Swapping residues in a minibinder against a CheC-like protein

The target is a CheC-like family protein from Spirochaetales.

Target sequence: MDVKIINPFLISCENAFKNMFDMPPQHKDPYLLDPNAGHAWEISGLLGLTGDCNGVVAFRLHKILADKMLERSGIEIVIESEREELAKQLVSEFTNIIAGNAISEIKNRDIQVSPPVVVAGKDHTLSWPKNYPIIGIPFATQYGPFEVDVCFK

Starting binder: SKEKKEKAYENYKEREKLVDEVFEELLKNASDEDKEKLRERHKRQLKLFKKLYEKRLKYIEKNE

Every structure and binding change here is a computer prediction, not an experimental observation.

1. Let's talk about R15W+K51G+R56A. Binder R15 salt-bridges target E93 and hydrogen-bonds to S92, K51 rests against target G74 and I75, and R56 meets target I97 and N101. The mutant is predicted to hurt binding, so the parent sequence stays. No reliable bound structure emerges, and the three swaps can't be judged separately.

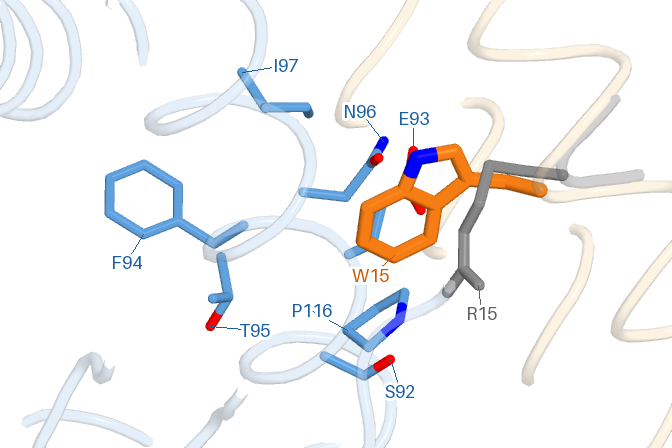
R15W near target S92, E93 and N96, with the old side chain gray, the new one orange and target residues blue. Here and below, any dashes link polar atoms that lie close in one sampled model; the text counts only contacts that most of the models share.

2. K47L replaces a lysine lying against target I75. With this swap, predicted affinity rises sharply, and the mutant becomes the parent sequence. Leucine keeps the contact and probably suits that greasy side chain better than a charged residue does. Binder R44 also gains packing on target I75 and a hydrogen bond to the E76 backbone, giving up its packing on E82.

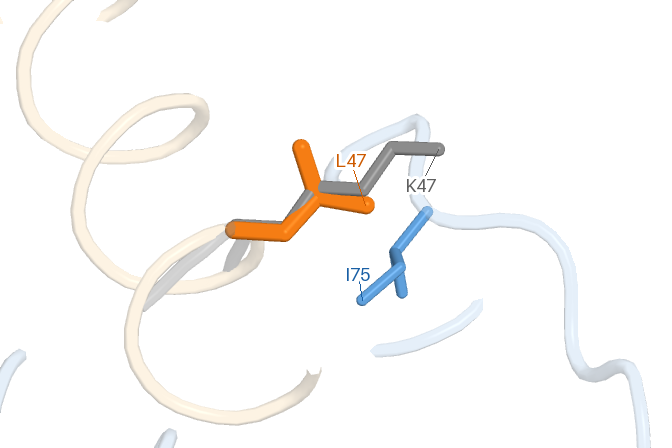
K47L beside target I75.

3. R41A trims an arginine that only grazes target E85. I'd call it a big loser for predicted binding, and it is dropped. The model finds no convincing placement for the binder, which so faint a contact doesn't explain.

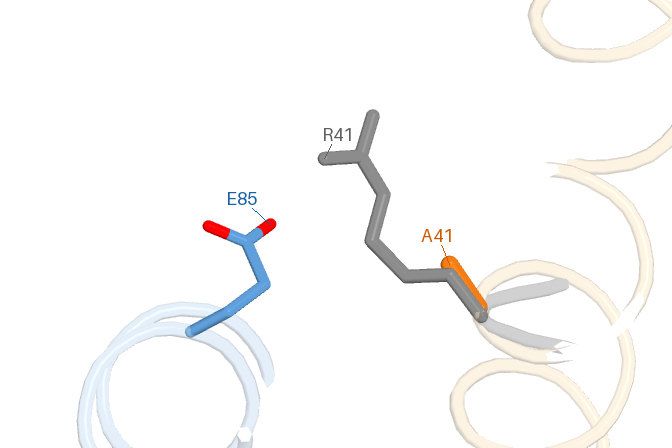
R41A beside target E85.

4. K51G removes the side chain resting on target G74 and I75. Relative to the parent sequence, it greatly weakens the computed association and leaves the binding mode uncertain. Glycine likely costs both packing against this target loop and stability in the binder's second helix.

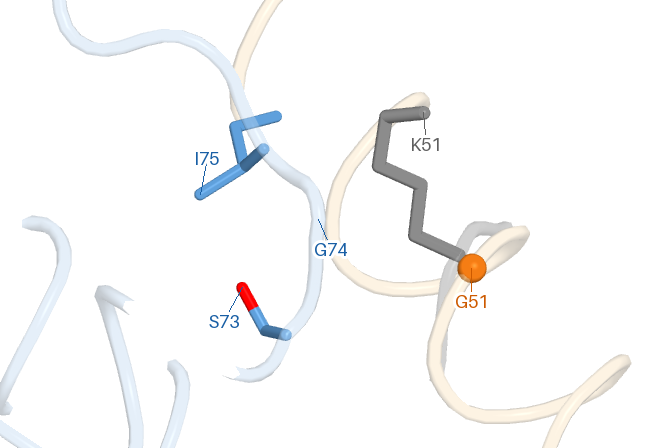
K51G near target S73, G74 and I75.

5. Let's talk about R44Y+L47V+L52K. Binder R44 salt-bridges target E82 and bonds to the E76 backbone, L47 covers target I75, and L52 sits against target F21, L90 and E93. The mutant is predicted to hurt binding badly, with no dependable complex. Putting lysine's charge against F21 and L90 is a plausible cause, but so is losing the salt bridge.

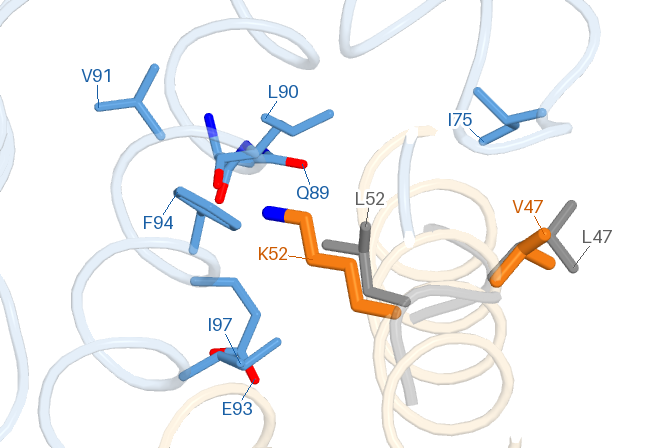
L52K and L47V near target I75, L90 and E93.

6. N11R+R56Y replaces an asparagine hydrogen-bonded to target N96 and an arginine that lies on target I97 and bonds to N101. With the pair, modelled affinity rises, and both swaps carry forward. R11 lies across target N96 and G100, while Y56 keeps the N101 bond and packs against target M20, I97 and N101. Tyrosine's ring and hydroxyl seem suited to this mixed patch, though either swap could supply the gain.

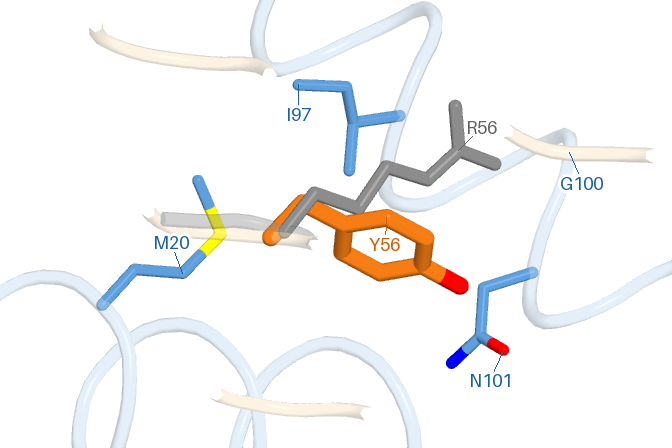
R56Y among target M20, I97, G100 and N101.

7. R41A comes up again, now in a parent sequence where R41 packs against target E85. I'd call it a winner for predicted binding, and it is kept. A41 makes no lasting contact with the target. The contacts don't explain the reversal from mutant 3, but a swap's computed effect can evidently depend on the rest of the sequence.

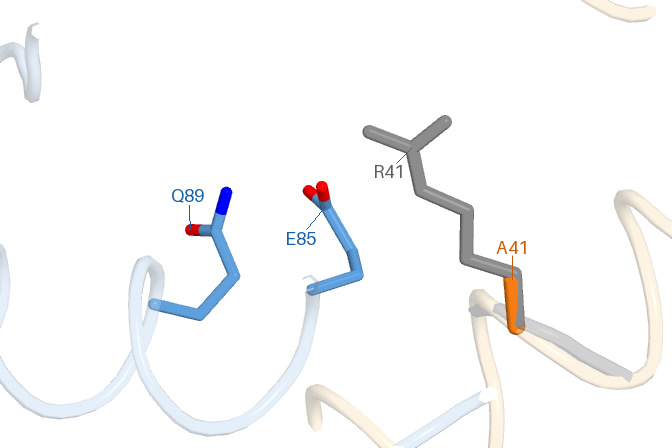
R41A near target E85 and Q89.

8. In Q45M+K55G+Y59M, binder Q45 starts out hydrogen-bonded to target Q89, K55 bonds to the target R72 backbone and lies on M20 and S73, and Y59 touches target N15 and N19. Relative to the parent sequence, the computed association is much weaker, with no trustworthy arrangement. Glycine strips away K55's contacts and may loosen the helix, but this mutant can't single it out.

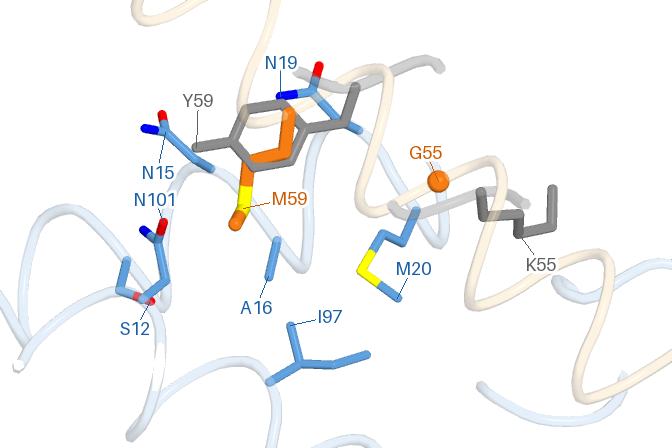
Y59M and K55G near target N15, N19 and M20.

9. Let's talk about K55H, at the lysine that lies along target M20 and S73 to reach the R72 backbone. It is predicted to hurt binding severely, and the binder has no clear placement. Histidine is shorter, stiffer and mostly uncharged, so it probably can't reproduce that reach.

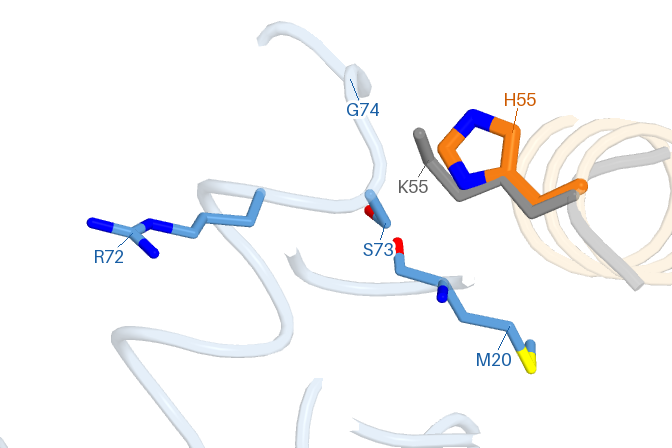
K55H near target M20, R72 and S73.

10. L48F enlarges a leucine nestled among target L70, I75, L86, Q89 and L90. With phenylalanine there, expected affinity falls steeply, and no credible complex forms. Both residues are hydrophobic, so I suspect shape: a rigid ring may not fit where leucine does.

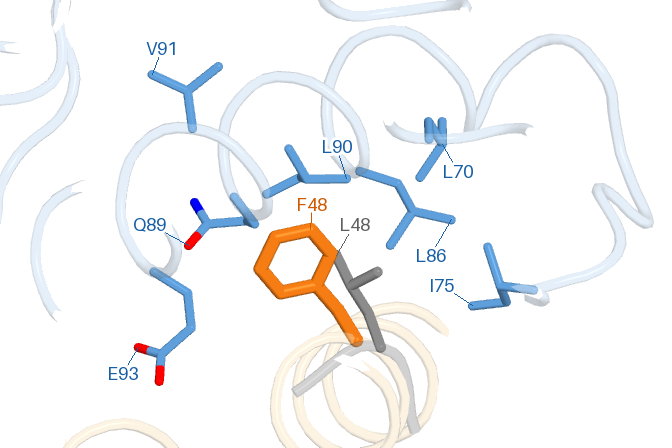
L48F among target L70, I75, L86, Q89 and L90.

11. Q45M alone replaces the glutamine that packs against and hydrogen-bonds to target Q89. I'd call it a heavy loser for predicted binding, with the docking left unresolved. Methionine is similar in length but lacks the amide, which may suit this polar neighbor better. This swap could account for mutant 8 by itself.

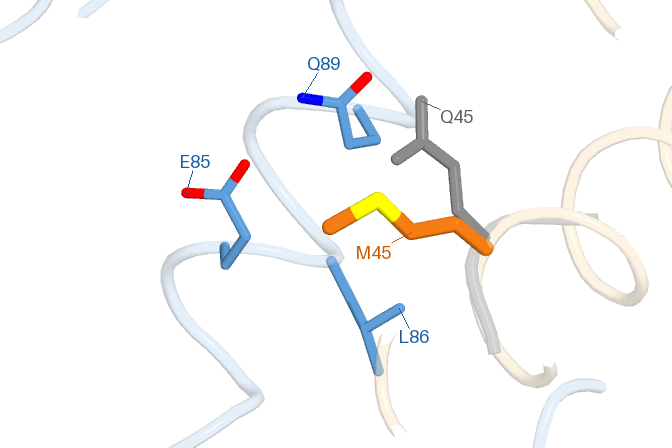
Q45M near target E85, L86 and Q89.

12. In V22K+L57I+Y59M, binder V22 and L57 have no persistent target contacts, while Y59 rests on target N15 and N19. Relative to the parent sequence, the mutant strengthens the computed association, and all three swaps carry forward. M59 keeps tyrosine's partners, and K22 and I57 stay off the interface. Elsewhere, binder K4 picks up target N101 and S104, and K55 bonds to the target M20 backbone. Q45 loses its hydrogen bond to target Q89, so that bond looks dispensable. A subtle reseating may explain the gain, but no single swap can claim it.

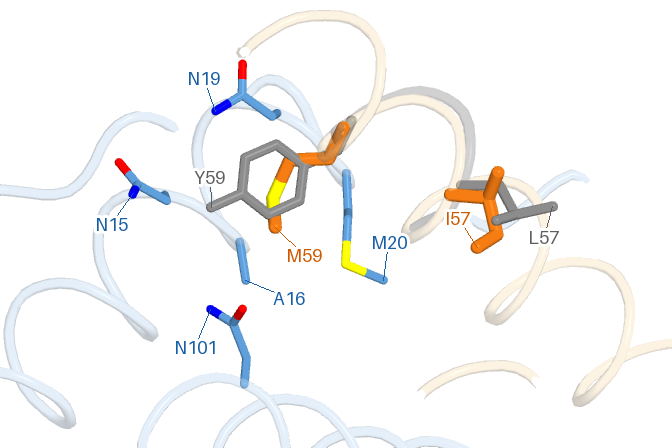
Y59M and L57I, with target N15, N19 and M20.

13. Let's talk about L47Q+F49N. Binder L47 covers target I75, and F49 lies against target Q89 and E93. The pair is predicted to hurt binding substantially. The binder docks differently, with Q47 holding no steady contact and N49 landing on target S73. Turning both hydrophobic side chains polar probably removes packing that held the original orientation.

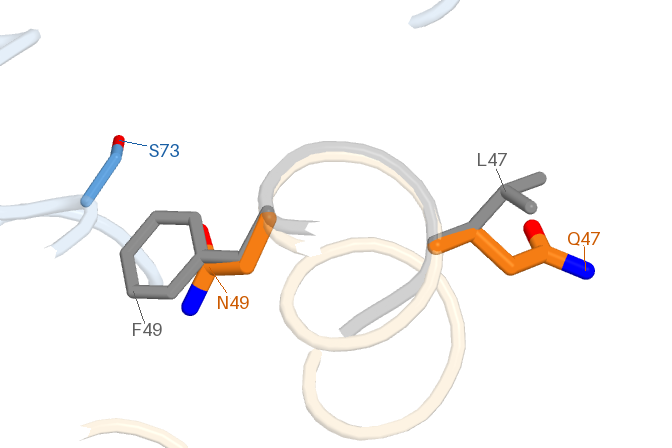
F49N and L47Q, with target S73.

14. E24D+K55G changes a glutamate with no regular target partner and the lysine now bonded to the backbones of target M20 and R72. With these swaps, predicted affinity plunges, and no well-defined complex remains. K55G is the likelier cause, given the result with K55H, though E24D isn't tested alone.

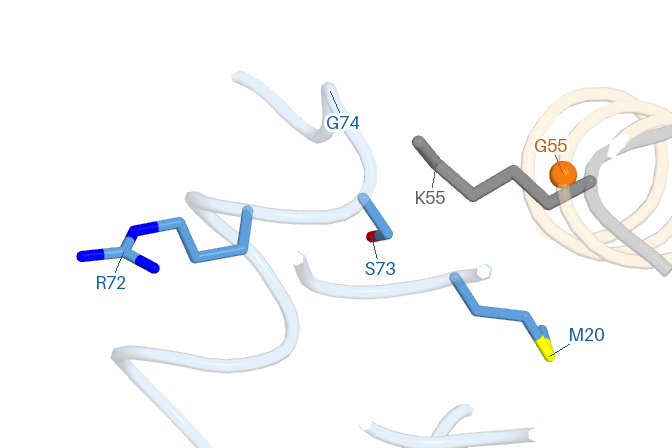
K55G near target M20, R72 and S73.

15. In R15K+L18F+R44Q, the outgoing arginines salt-bridge target E93 and E82, respectively, and binder L18 touches target P115. I'd call this a major loser for modelled binding. The binder shifts to another orientation: K15 meets target R72, S73 and G74, Q44 bonds to target N101, and F18 has no stable partner. The lost salt bridges may have set the original alignment, although the bulkier F18 could also contribute.

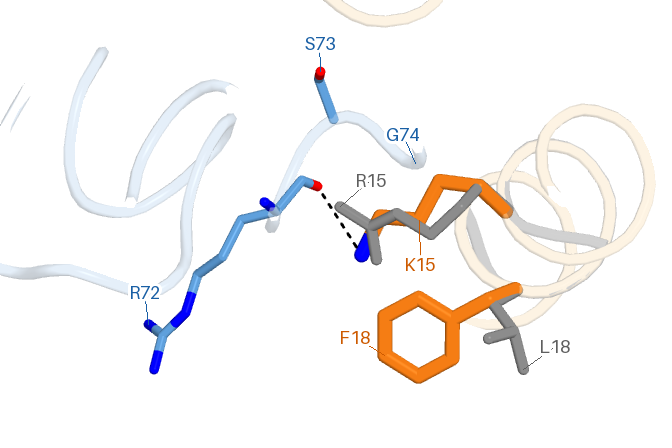
R15K and L18F, with target R72, S73 and G74.

16. F49L shrinks the side chain lying on target Q89 and E93. Relative to the parent sequence, it greatly weakens the predicted association, leaving no secure binding mode. Together with mutant 13, this suggests that a broad, flat ring covers these long polar side chains better than a smaller residue can.

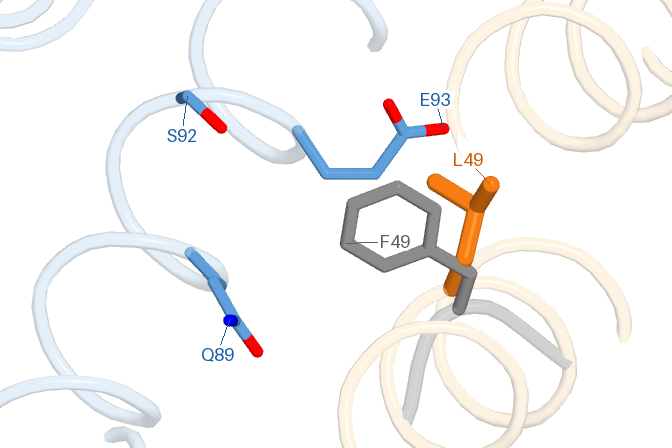
F49L near target Q89, S92 and E93.

17. Let's talk about K4E+L18I+K51E. Binder K4 salt-bridges target E105 and contacts N101 and S104, L18 touches target P115, and K51 rests on target G74. The mutant is predicted to hurt binding considerably. E4 merely brushes target S104, I18 keeps target P115, and E51 lies against target I75. Binder R44 loses target I75 and E76, and K55 loses its bond to the target M20 backbone. Repulsion between E4 and target E105 is a reasonable suspect, but the swaps aren't separated.

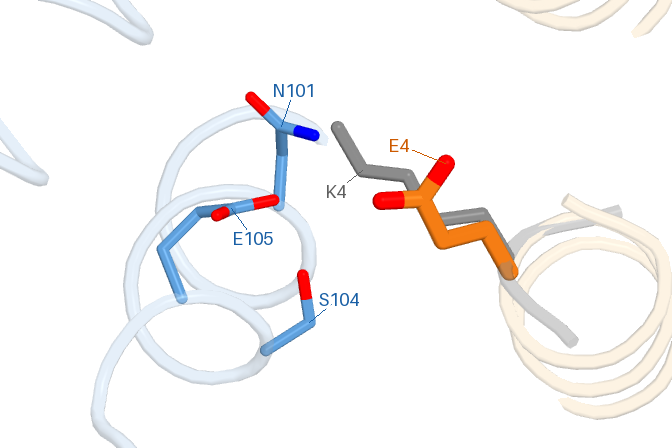
K4E near target N101, S104 and E105.

The best design is mutant 12, which carries N11R+V22K+R41A+K47L+R56Y+L57I+Y59M. It has a confidently modelled interface and is predicted to bind far better than the starting binder.

Final sequence: SKEKKEKAYERYKEREKLVDEKFEELLKNASDEDKEKLREAHKRQLLLFKKLYEKYIKMIEKNE

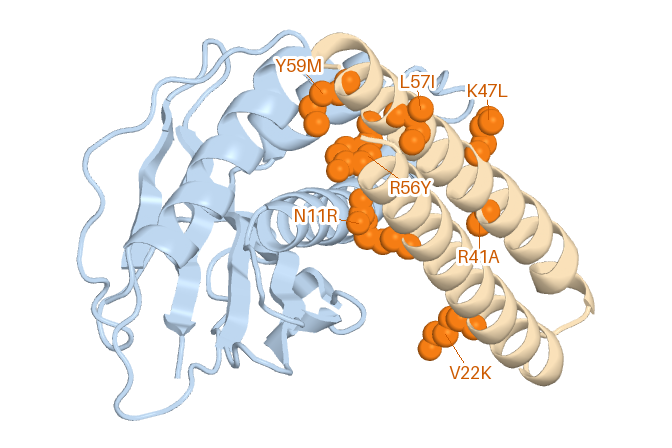
The final complex, with the target pale blue, the binder pale orange and side chains that differ from the start as orange spheres.

So what does this target want? The predictions favor a hydrophobic center on the binder's second helix: leucines at 47, 48 and 52 against target I75, L70, L86, L90 and F21, plus an aromatic ring at 49 over target Q89 and E93. Around it, they favor glutamine at 45, a side chain at 51 to meet target G74, and lysine at 55 to reach the target backbone at M20 and R72.

Binder K4, R15 and R44 supply positive charges for target E105, E93 and E82, while R11, Y56 and M59 extend the packing. The support for these comes from combined swaps, so it is less certain.

The predictions argue against glycine at 51 or 55, extra bulk at 48, a smaller residue at 49, and polar or charged replacements in the center. Even peripheral swaps need rechecking whenever the parent sequence changes, as R41A shows.